# Substitutions in an antibody Fv against a Corynebacterium N-acetyltransferase

The starting design is an antibody Fv that sits across a loop and neighboring helices of a Corynebacterium N-acetyltransferase. Every structure and binding outcome described here is computed, not measured.

Target: MEQTSSPGTNAAQGDSRLEVSRTESSYLLDVEGQRAGFADFLDRGEVRDFNHTVVFPEFRGRGLSAPLIEGALQDTRRAGLKVRPTCSAVARFIEGNPEYQDLVVQEG

Starting design: VH: QVQLQESGPGLVKPSETLSLTCAVSGHSISGEYWWGWIRQPPGRGLEWIGSIYSSGYTSTNPSLKSRATISVDTSKNQFSLKLNSVTAADTAVYYCARSVSDDGEYDYWGQGTLVTVSS VL: DIQLTQSPSFLSASVGDRVTIICRASQGDNYKVAWYQQKPGKAPKLLIYANNKLQSGVPSRFSGSGSGTEFTLTISSLQPEDFATYYCQQEQLSYSTFGQGTKVEIK

Folding the sequences together gives this model.
Amino acid sequence: MEQTSSPGTNAAQGDSRLEVSRTESSYLLDVEGQRAGFADFLDRGEVRDFNHTVVFPEFRGRGLSAPLIEGALQDTRRAGLKVRPTCSAVARFIEGNPEYQDLVVQEG
Amino acid sequence: QVQLQESGPGLVKPSETLSLTCAVSGHSISGEYWWGWIRQPPGRGLEWIGSIYSSGYTSTNPSLKSRATISVDTSKNQFSLKLNSVTAADTAVYYCARSVSDDGEYDYWGQGTLVTVSS
Amino acid sequence: DIQLTQSPSFLSASVGDRVTIICRASQGDNYKVAWYQQKPGKAPKLLIYANNKLQSGVPSRFSGSGSGTEFTLTISSLQPEDFATYYCQQEQLSYSTFGQGTKVEIK
């Protein structure tokens, strides 16, 4: 059963409209109504493990993973969960955006 | 620490195939990364050859697409370049590199290996 | 067909100078630029990605700016270890292109 909710992020990357939404296991990025990528996750207790992030090849070079990941992290904070950045794209985003470091679960 | 190391013959004869392998250590090649080949003729600038995603999807410089093949071997944690029908113009230092996801920037590079095309 | 043109191709500057290198794309819309430093005999090193994001471990005297078709790398106070060749790079639709390079020499 798929449930989509909007995390409330419409990031401007020079395009008219970017939208981030959530299913039970993924955040989805749409650009002008076209699916451009996703960030998969698995929840384990109070931790959301981001383990797979894809921006489709035809959307590469535009920095679109940033609004996808930021929307996902903001929604995760609103849900009261911590983050495990298993996927390198999420880890690198947090490294470059330290305001999200407080979400990162403290374990190896 | 992620490390990339190119290997292959340093001398290739004209009209033959240039074949290079990049060994990846400290990280699995099957993650969400693009693996690229970039070359630099002596005294000249950088030229992107192409890249491959761990699933096998490739992109290749249009000027080299008819001659270049990039492949990945996840079981050996390696990816490779073959460039057919080489000429002296293909003499260059060849680098392998890693790109994190969708922006195309390369954050880890091998040391580079010089390939000379000469009779 | 995307081409990146850097200016200048060559410059000579003194330690402490502010250095600006420009990268112009022949076309573009919302595509990101990366900047690299290359010293003789070494592989390129990523300095800046996504126009203006500083790569981990890169000194803060390096900064990037720009959008659209014009992008700038700035070194706010040139140091002796900064003489090198600098390259911009952009990927559009899975095809990547490097600028021709800018060689920075110390006077």
């Amino acid at each position: 059963m798929e449930q989509t909710s909007s995390p409330g992020t419409n990031a401007a990357q020079g395009d008219s409209r970017l939208e981030v939404s959530r299913t039970e296991s993924s955040y989805l990025l749409d650009v002008e109504g076209q699916r451009a990528g996703f960030a998969d996750f698995l929840d384990r207790g109070e931790v959301r493990d981001f383990n797979h992030t894809v921006v489709f090849p035809e959307f590469r070079g535009r920095g679109l993973s940033a609004p996808l990941i930021e929307g996902a992290l903001q929604d995760t904070r609103r849900a009261g969960l911590k983050v495990r950045p298993t996927c390198s794209a999420v880890a690198r985003f947090i490294e470059g955006n330290p305001e999200y470091q407080d979400l990162v679960v403290q374990e190896g | 620490q992620v490390q990339l190391q190119e290997s292959g013959p340093g001398l290739v004869k004209p009209s033959e195939t240039l074949s290079l392998t990049c060994a990846v250590s400290g990280h699995s090649i099957s993650g969400e990364y693009w693996w690229g080949w970039i070359r630099q003729p002596p005294g000249r600038g950088l030229e992107w050859i192409g890249s491959i995603y761990s699933s096998g999807y490739t992109s290749t410089n249009p000027s080299l697409k008819s001659r270049a093949t990039i492949s990945v071997d996840t079981s050996k944690n390696q990816f490779s370049l073959k460039l057919n029908s080489v000429t002296a113009a293909d003499t260059a230092v060849y680098y392998c590199a890693r790109s994190v996801s969708d922006d195309g920037e390369y954050d880890y590079w091998g040391q580079g290996t010089l390939v000379t095309v000469s009779s | 067909d995307i081409q990146l043109t850097q200016s200048p191709s060559f410059l000579s500057a003194s330690v402490g100078d502010r250095v600006t290198i420009i990268c112009r794309a022949s076309q573009g819309d919302n595509y990101k630029v990366a900047w690299y430093q290359q010293k003789p005999g070494k592989a390129p090193k990523l300095l800046i990605y996504a126009n203006n994001k500083l790569q981990s471990g890169v000194p803060s005297r390096f900064s990037g700016s720009g959008s659209g078709t014009e992008f700038t790398l700035t070194i706010s106070s040139l140091q002796p270890e900064d003489f090198a060749t600098y390259y911009c790079q952009q990927e559009q639709l899975s095809y990547s292109t490097f600028g021709q390079g800018t060689k920075v020499e110390i006077k």

Numbering runs sequentially along each chain. Binder residues carry a VH or VL prefix, and unprefixed residues belong to the target.

In CDR-H3, VH D102 hydrogen-bonds to G61, L64 and S65, where the target loop enters a helix. VL Y31 lies against G61 and R62, while salt bridges join VL E91 to R60 and VH E105 to R92. CDR-H1 reaches H52 and S88. Each variant is compared with the template, the best design so far.

## VH S99M, VH D102N and VH D103E

This variant is a poorer predicted binder, and the template stays. No reliable pose emerges, but altering both aspartates may disturb their hydrogen bonds to the backbone from G63 to S65.

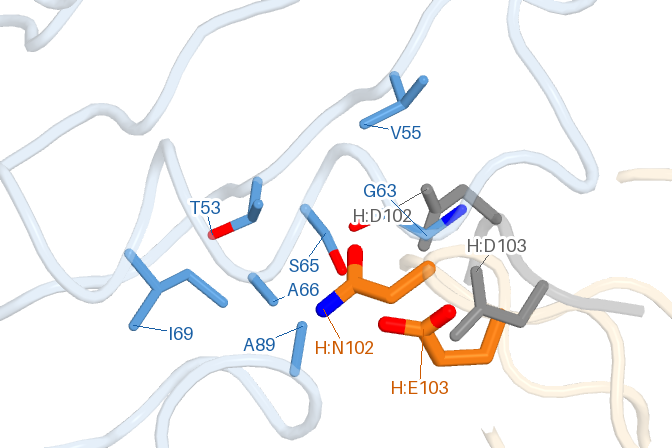
VH D102N and VH D103E overlaid on the template's pose near G63 and S65, with old side chains gray, new ones orange and target residues blue. In every panel, a dashed line is a polar contact in that particular model; some don't hold up in repeat predictions, and the text doesn't count them.

## VH V100H, VL K32N and VL Q55E

The variant ranks far better and becomes the template. VH H100 keeps valine's packing against R92 and adds a hydrogen bond, while VL E55 loses glutamine's bond to that arginine. VL N32 retains the backbone bond to G61 but gives up packing on R62 and G63. Removing a positive charge beside R62 may relieve repulsion.

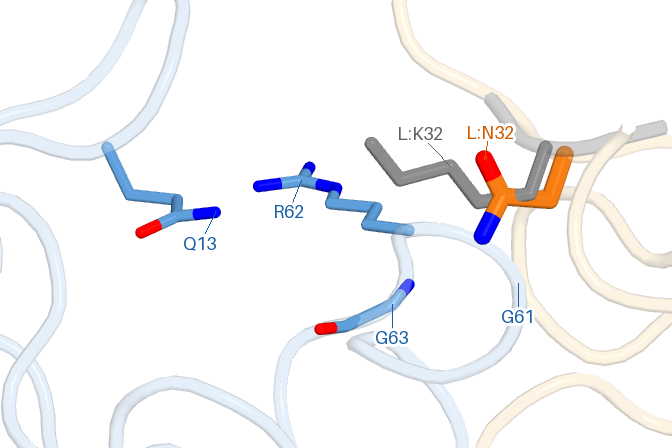
VL K32N beside G61, R62 and G63.

## VH S101D and VL L93E

These substitutions are predicted to strengthen binding and are carried forward. Where leucine only grazes E58, VL E93 packs against it, bonds backbone to backbone with R60 and forms a salt bridge with R62. VH D101 adds a hydrogen bond to S65. Both acids plausibly suit this arginine-rich surface.

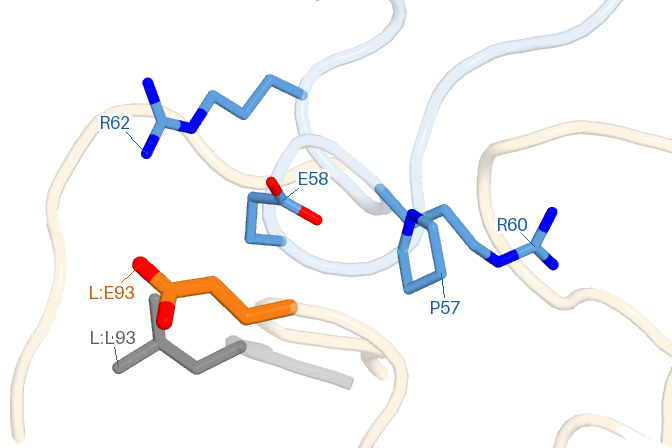
VL L93E with E58, R60 and R62.

## VL N30Y and VL E93R

The pair ranks far worse and is discarded. VL Y30 rests against R62 much as asparagine does, but VL R93 loses the R62 salt bridge and R60 backbone bond, and the pose shifts. Charge reversal among arginines is a likely cause.

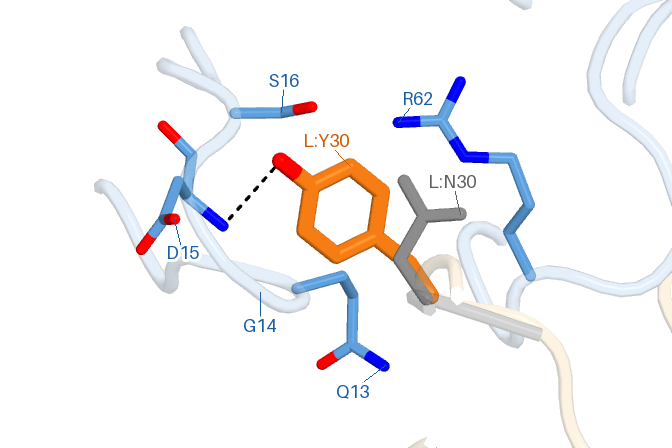
VL N30Y near S16 and R62.

## VH E32D, VH Y53F and VH E105D

This variant is a better predicted binder and replaces the template. The shorter acids preserve hydrogen bonds to H52 and T53 and the salt bridge to R92, although VH D32 lets go of C87 and S88. VH F53, like the tyrosine, is peripheral. The gain may arise indirectly, as VH H100 now bonds to S88 and VH D101 pairs with R92.

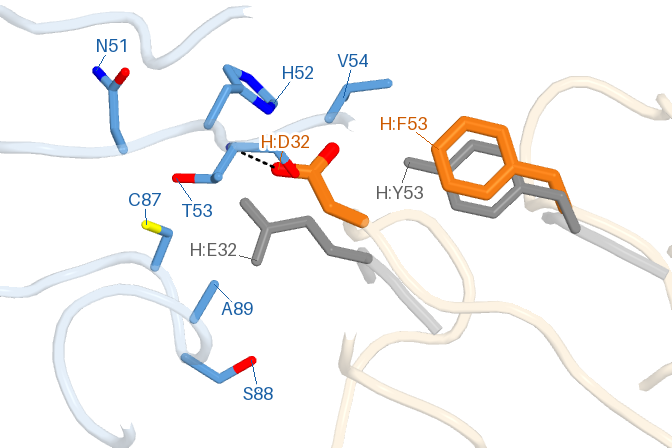
VH E32D and VH Y53F around H52, T53 and V54.

## VH D102E, VL E93R and VL S94R

Predicted binding weakens greatly, so the template stands. VH E102, one methylene longer, keeps a hydrogen bond to S65 but loses those to the backbone of G61, L64 and S65. VL R93 forfeits the R62 salt bridge, and a new one from VL R94 to E58 evidently cannot compensate.

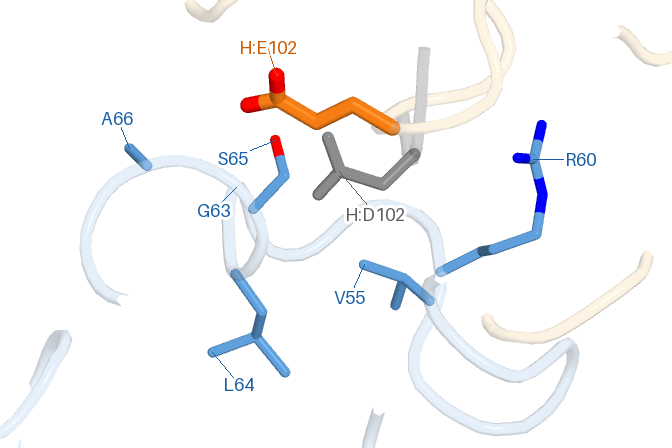
VH D102E beside G63, L64 and S65.

## VH S54Y and VL Q92V

The variant ranks about the same and is not adopted. VH Y54 brushes H52, where serine has no lasting contact, and VL V92 skims R60 as glutamine does. Both seem too marginal to matter much.

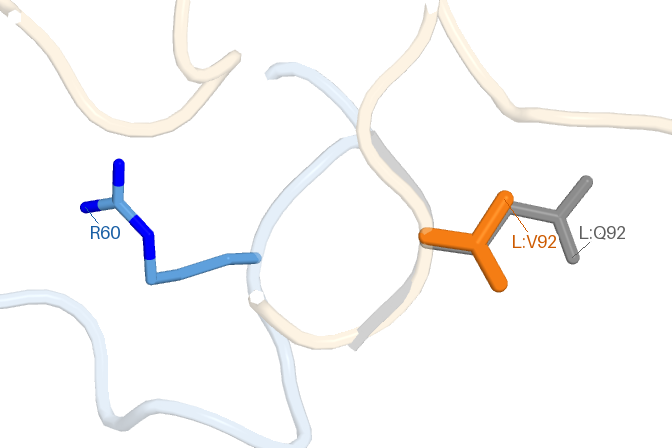
VL Q92V next to R60.

## VH D103L, VL Y49V and VL S94D

This combination ranks far worse and is dropped. Its pose is uncertain, but leucine cannot reproduce the side-chain hydrogen bond from VH D103 to G63, and valine may be too short to reach R92 as VL Y49 does. VL S94D also alters a contact with P57.

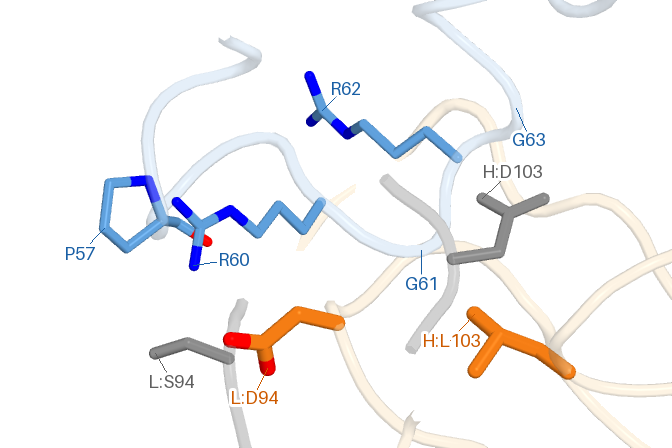
VL S94D and VH D103L near P57 and G63.

## VH W34Y, VL N30D and VL E91Q

Together these are predicted to strengthen binding, giving a new template. VL Q91 trades the R60 salt bridge for packing against R60 and G61. VH Y34 leaves P57 but stays against R60, and VL D30 remains at the fringe. VH S99 and the VH H100 backbone gain hydrogen bonds to R60, perhaps outweighing the contacts CDR-H3 loses with S88 and R92.

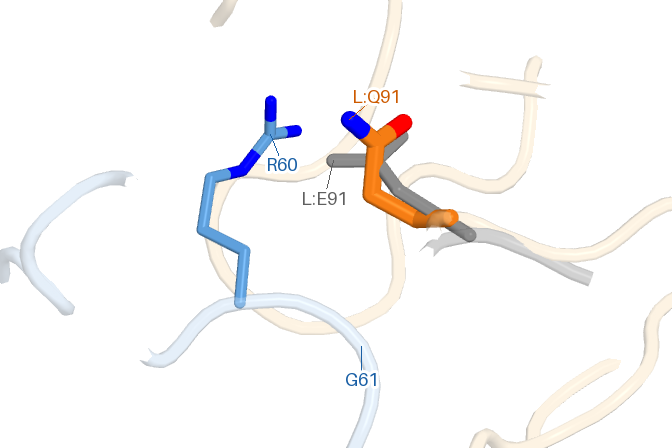
VL E91Q with R60 and G61.

## VH Y34Q, VH D101N and VL Y31W

The result is a far poorer predicted binder and is set aside. VH Q34 loses the ring's packing against R60, and VH N101 loses hydrogen bonds to V55 and R60. VL W31 still covers G61 and R62 but lacks tyrosine's hydrogen bond. VH S99 and VH H100 also lose their bonds to R60, suggesting an interdependent network.

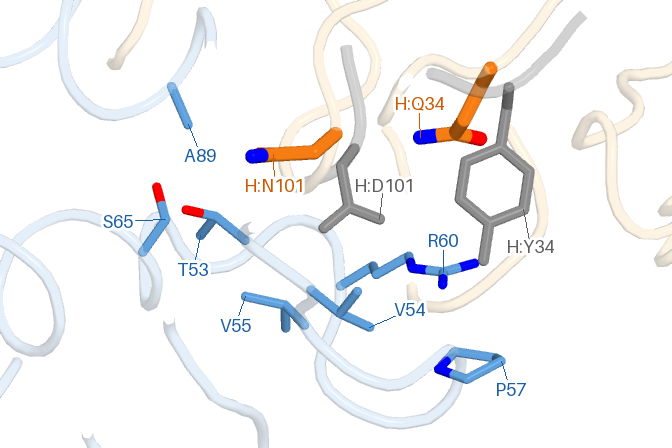
VH D101N and VH Y34Q around V55 and R60.

## VH Y34N, VH D105N and VL Y31L

This variant ranks far worse, leaving the template unchanged. It cannot be placed reliably, but it removes the rings lying against R60 and R62 and neutralizes a partner of R92, any of which could contribute.

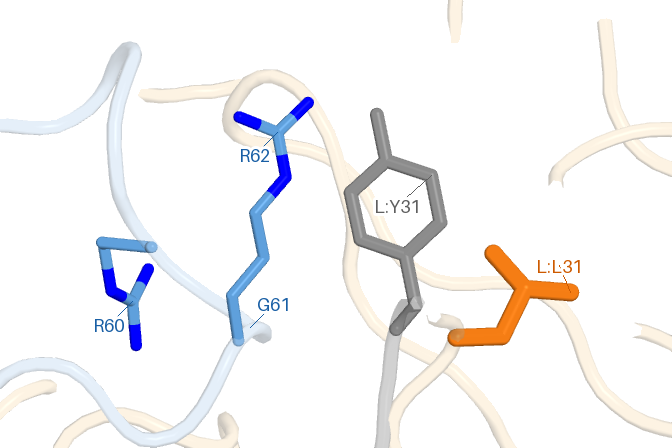
VL Y31L overlaid on the template's pose beside G61 and R62.

## VH Y33H, VH D105G and VL Y31R

These substitutions are predicted to weaken binding sharply and are not kept. No dependable pose is available. Glycine cannot form the R92 salt bridge, VL R31 may repel R62, and histidine may not reproduce the bond from VH Y33 to S88.

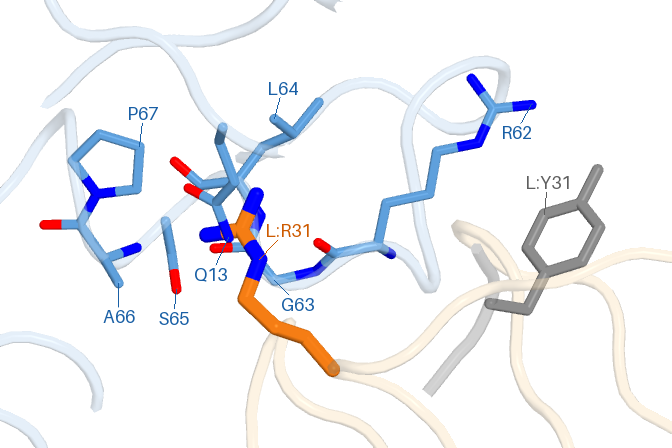
VL Y31R overlaid on the template's pose near R62 and G63.

## VH Y34I, VH D102L and VL E93N

The variant ranks far worse, and the template is retained. Its placement is unresolved. Leucine cannot accept the side-chain hydrogen bonds at L64 and S65, while losing the ring at R60 and the charge facing R62 probably adds to the cost.

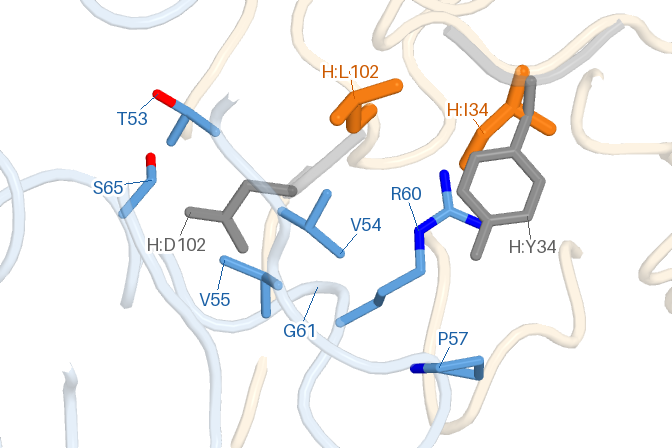
VH D102L and VH Y34I overlaid on the template's pose near R60 and S65.

## VH D32N, VH Y33N and VH D103H

This is a much poorer predicted binder and goes no further. The replaced residues hydrogen-bond to H52, T53, S88 and G63, but without a trustworthy pose, the contacts cannot show which change matters.

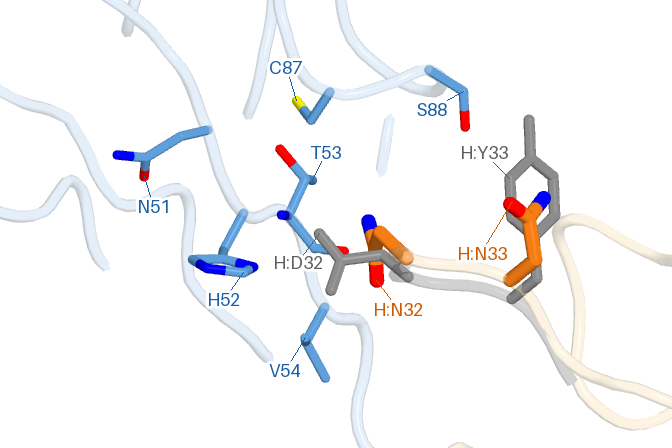
VH D32N and VH Y33N overlaid on the template's pose near H52 and S88.

## VH Y34V, VH Y57I and VL N32K

The set ranks far worse and is rejected. VH V34 still meets R60, but VH I57 loses tyrosine's packing against P57, and VH D32 disengages from H52. VL K32 regains packing on R62 and G63, possibly at the price of charge repulsion.

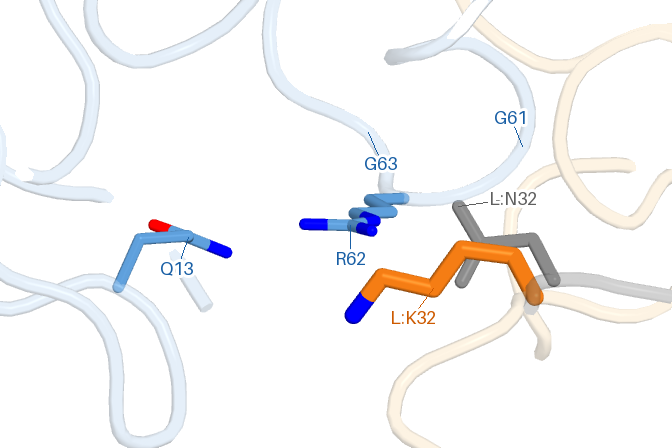
VL N32K beside G61, R62 and G63.

## VH D105N, VL D29Y and VL E93S

Predicted binding weakens, and the template stays. VH N105 loses the salt bridge to R92, and VL Y29 and VL S93 lose those to R62. Serine keeps the backbone bond to R60 and adds a hydrogen bond to E58, which may soften the loss.

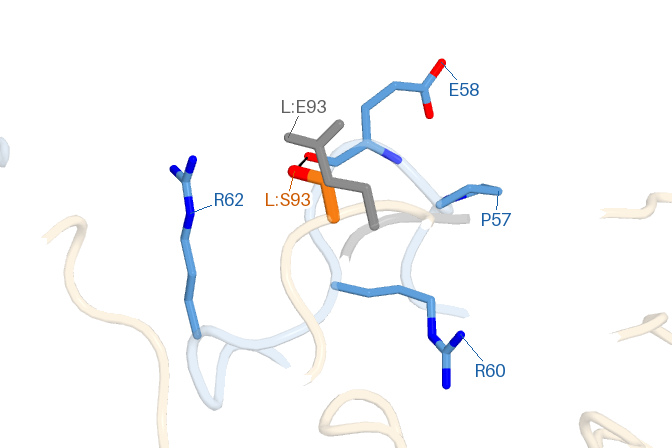
VL E93S with E58, R60 and R62.

## The resulting design

The best design is the template formed by VH W34Y, VL N30D and VL E91Q. It also carries VH E32D, VH Y53F, VH V100H, VH S101D, VH E105D, VL K32N, VL Q55E and VL L93E. It ranks far better than the start, with a confidently predicted interface.

Final design: VH: QVQLQESGPGLVKPSETLSLTCAVSGHSISGDYYWGWIRQPPGRGLEWIGSIFSSGYTSTNPSLKSRATISVDTSKNQFSLKLNSVTAADTAVYYCARSHDDDGDYDYWGQGTLVTVSS VL: DIQLTQSPSFLSASVGDRVTIICRASQGDDYNVAWYQQKPGKAPKLLIYANNKLESGVPSRFSGSGSGTEFTLTISSLQPEDFATYYCQQQQESYSTFGQGTKVEIK

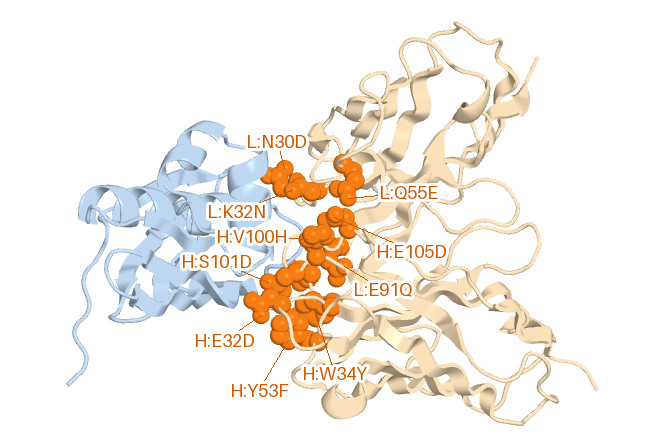
The final complex, with the target pale blue, the binder pale orange and side chains differing from the start as orange spheres.

## What the predictions favor

Because the substitutions come in groups, each position's preference is an inference. The predictions favor aspartates at VH 101, VH 102 and VH 103 to engage the backbone around V55 and G63 to S65. They also favor acids facing arginines: VL D29 and VL E93 at R62, and VH D105 and VL E55 at R92, all salt-bridged in the final model. R60 appears well served by hydrogen bonds from CDR-H3 and neutral packing from VH Y34 and VL Q91.

Around this core, VH D32 suits H52, polar VH H100 suits R92, and tyrosines at VL 31, VH 33 and VH 57 suit R62, S88 and P57, respectively. The predictions argue against positive charge at VL 32 or VL 93, longer or uncharged side chains at VH 102, and replacing the contacting tyrosines with smaller residues.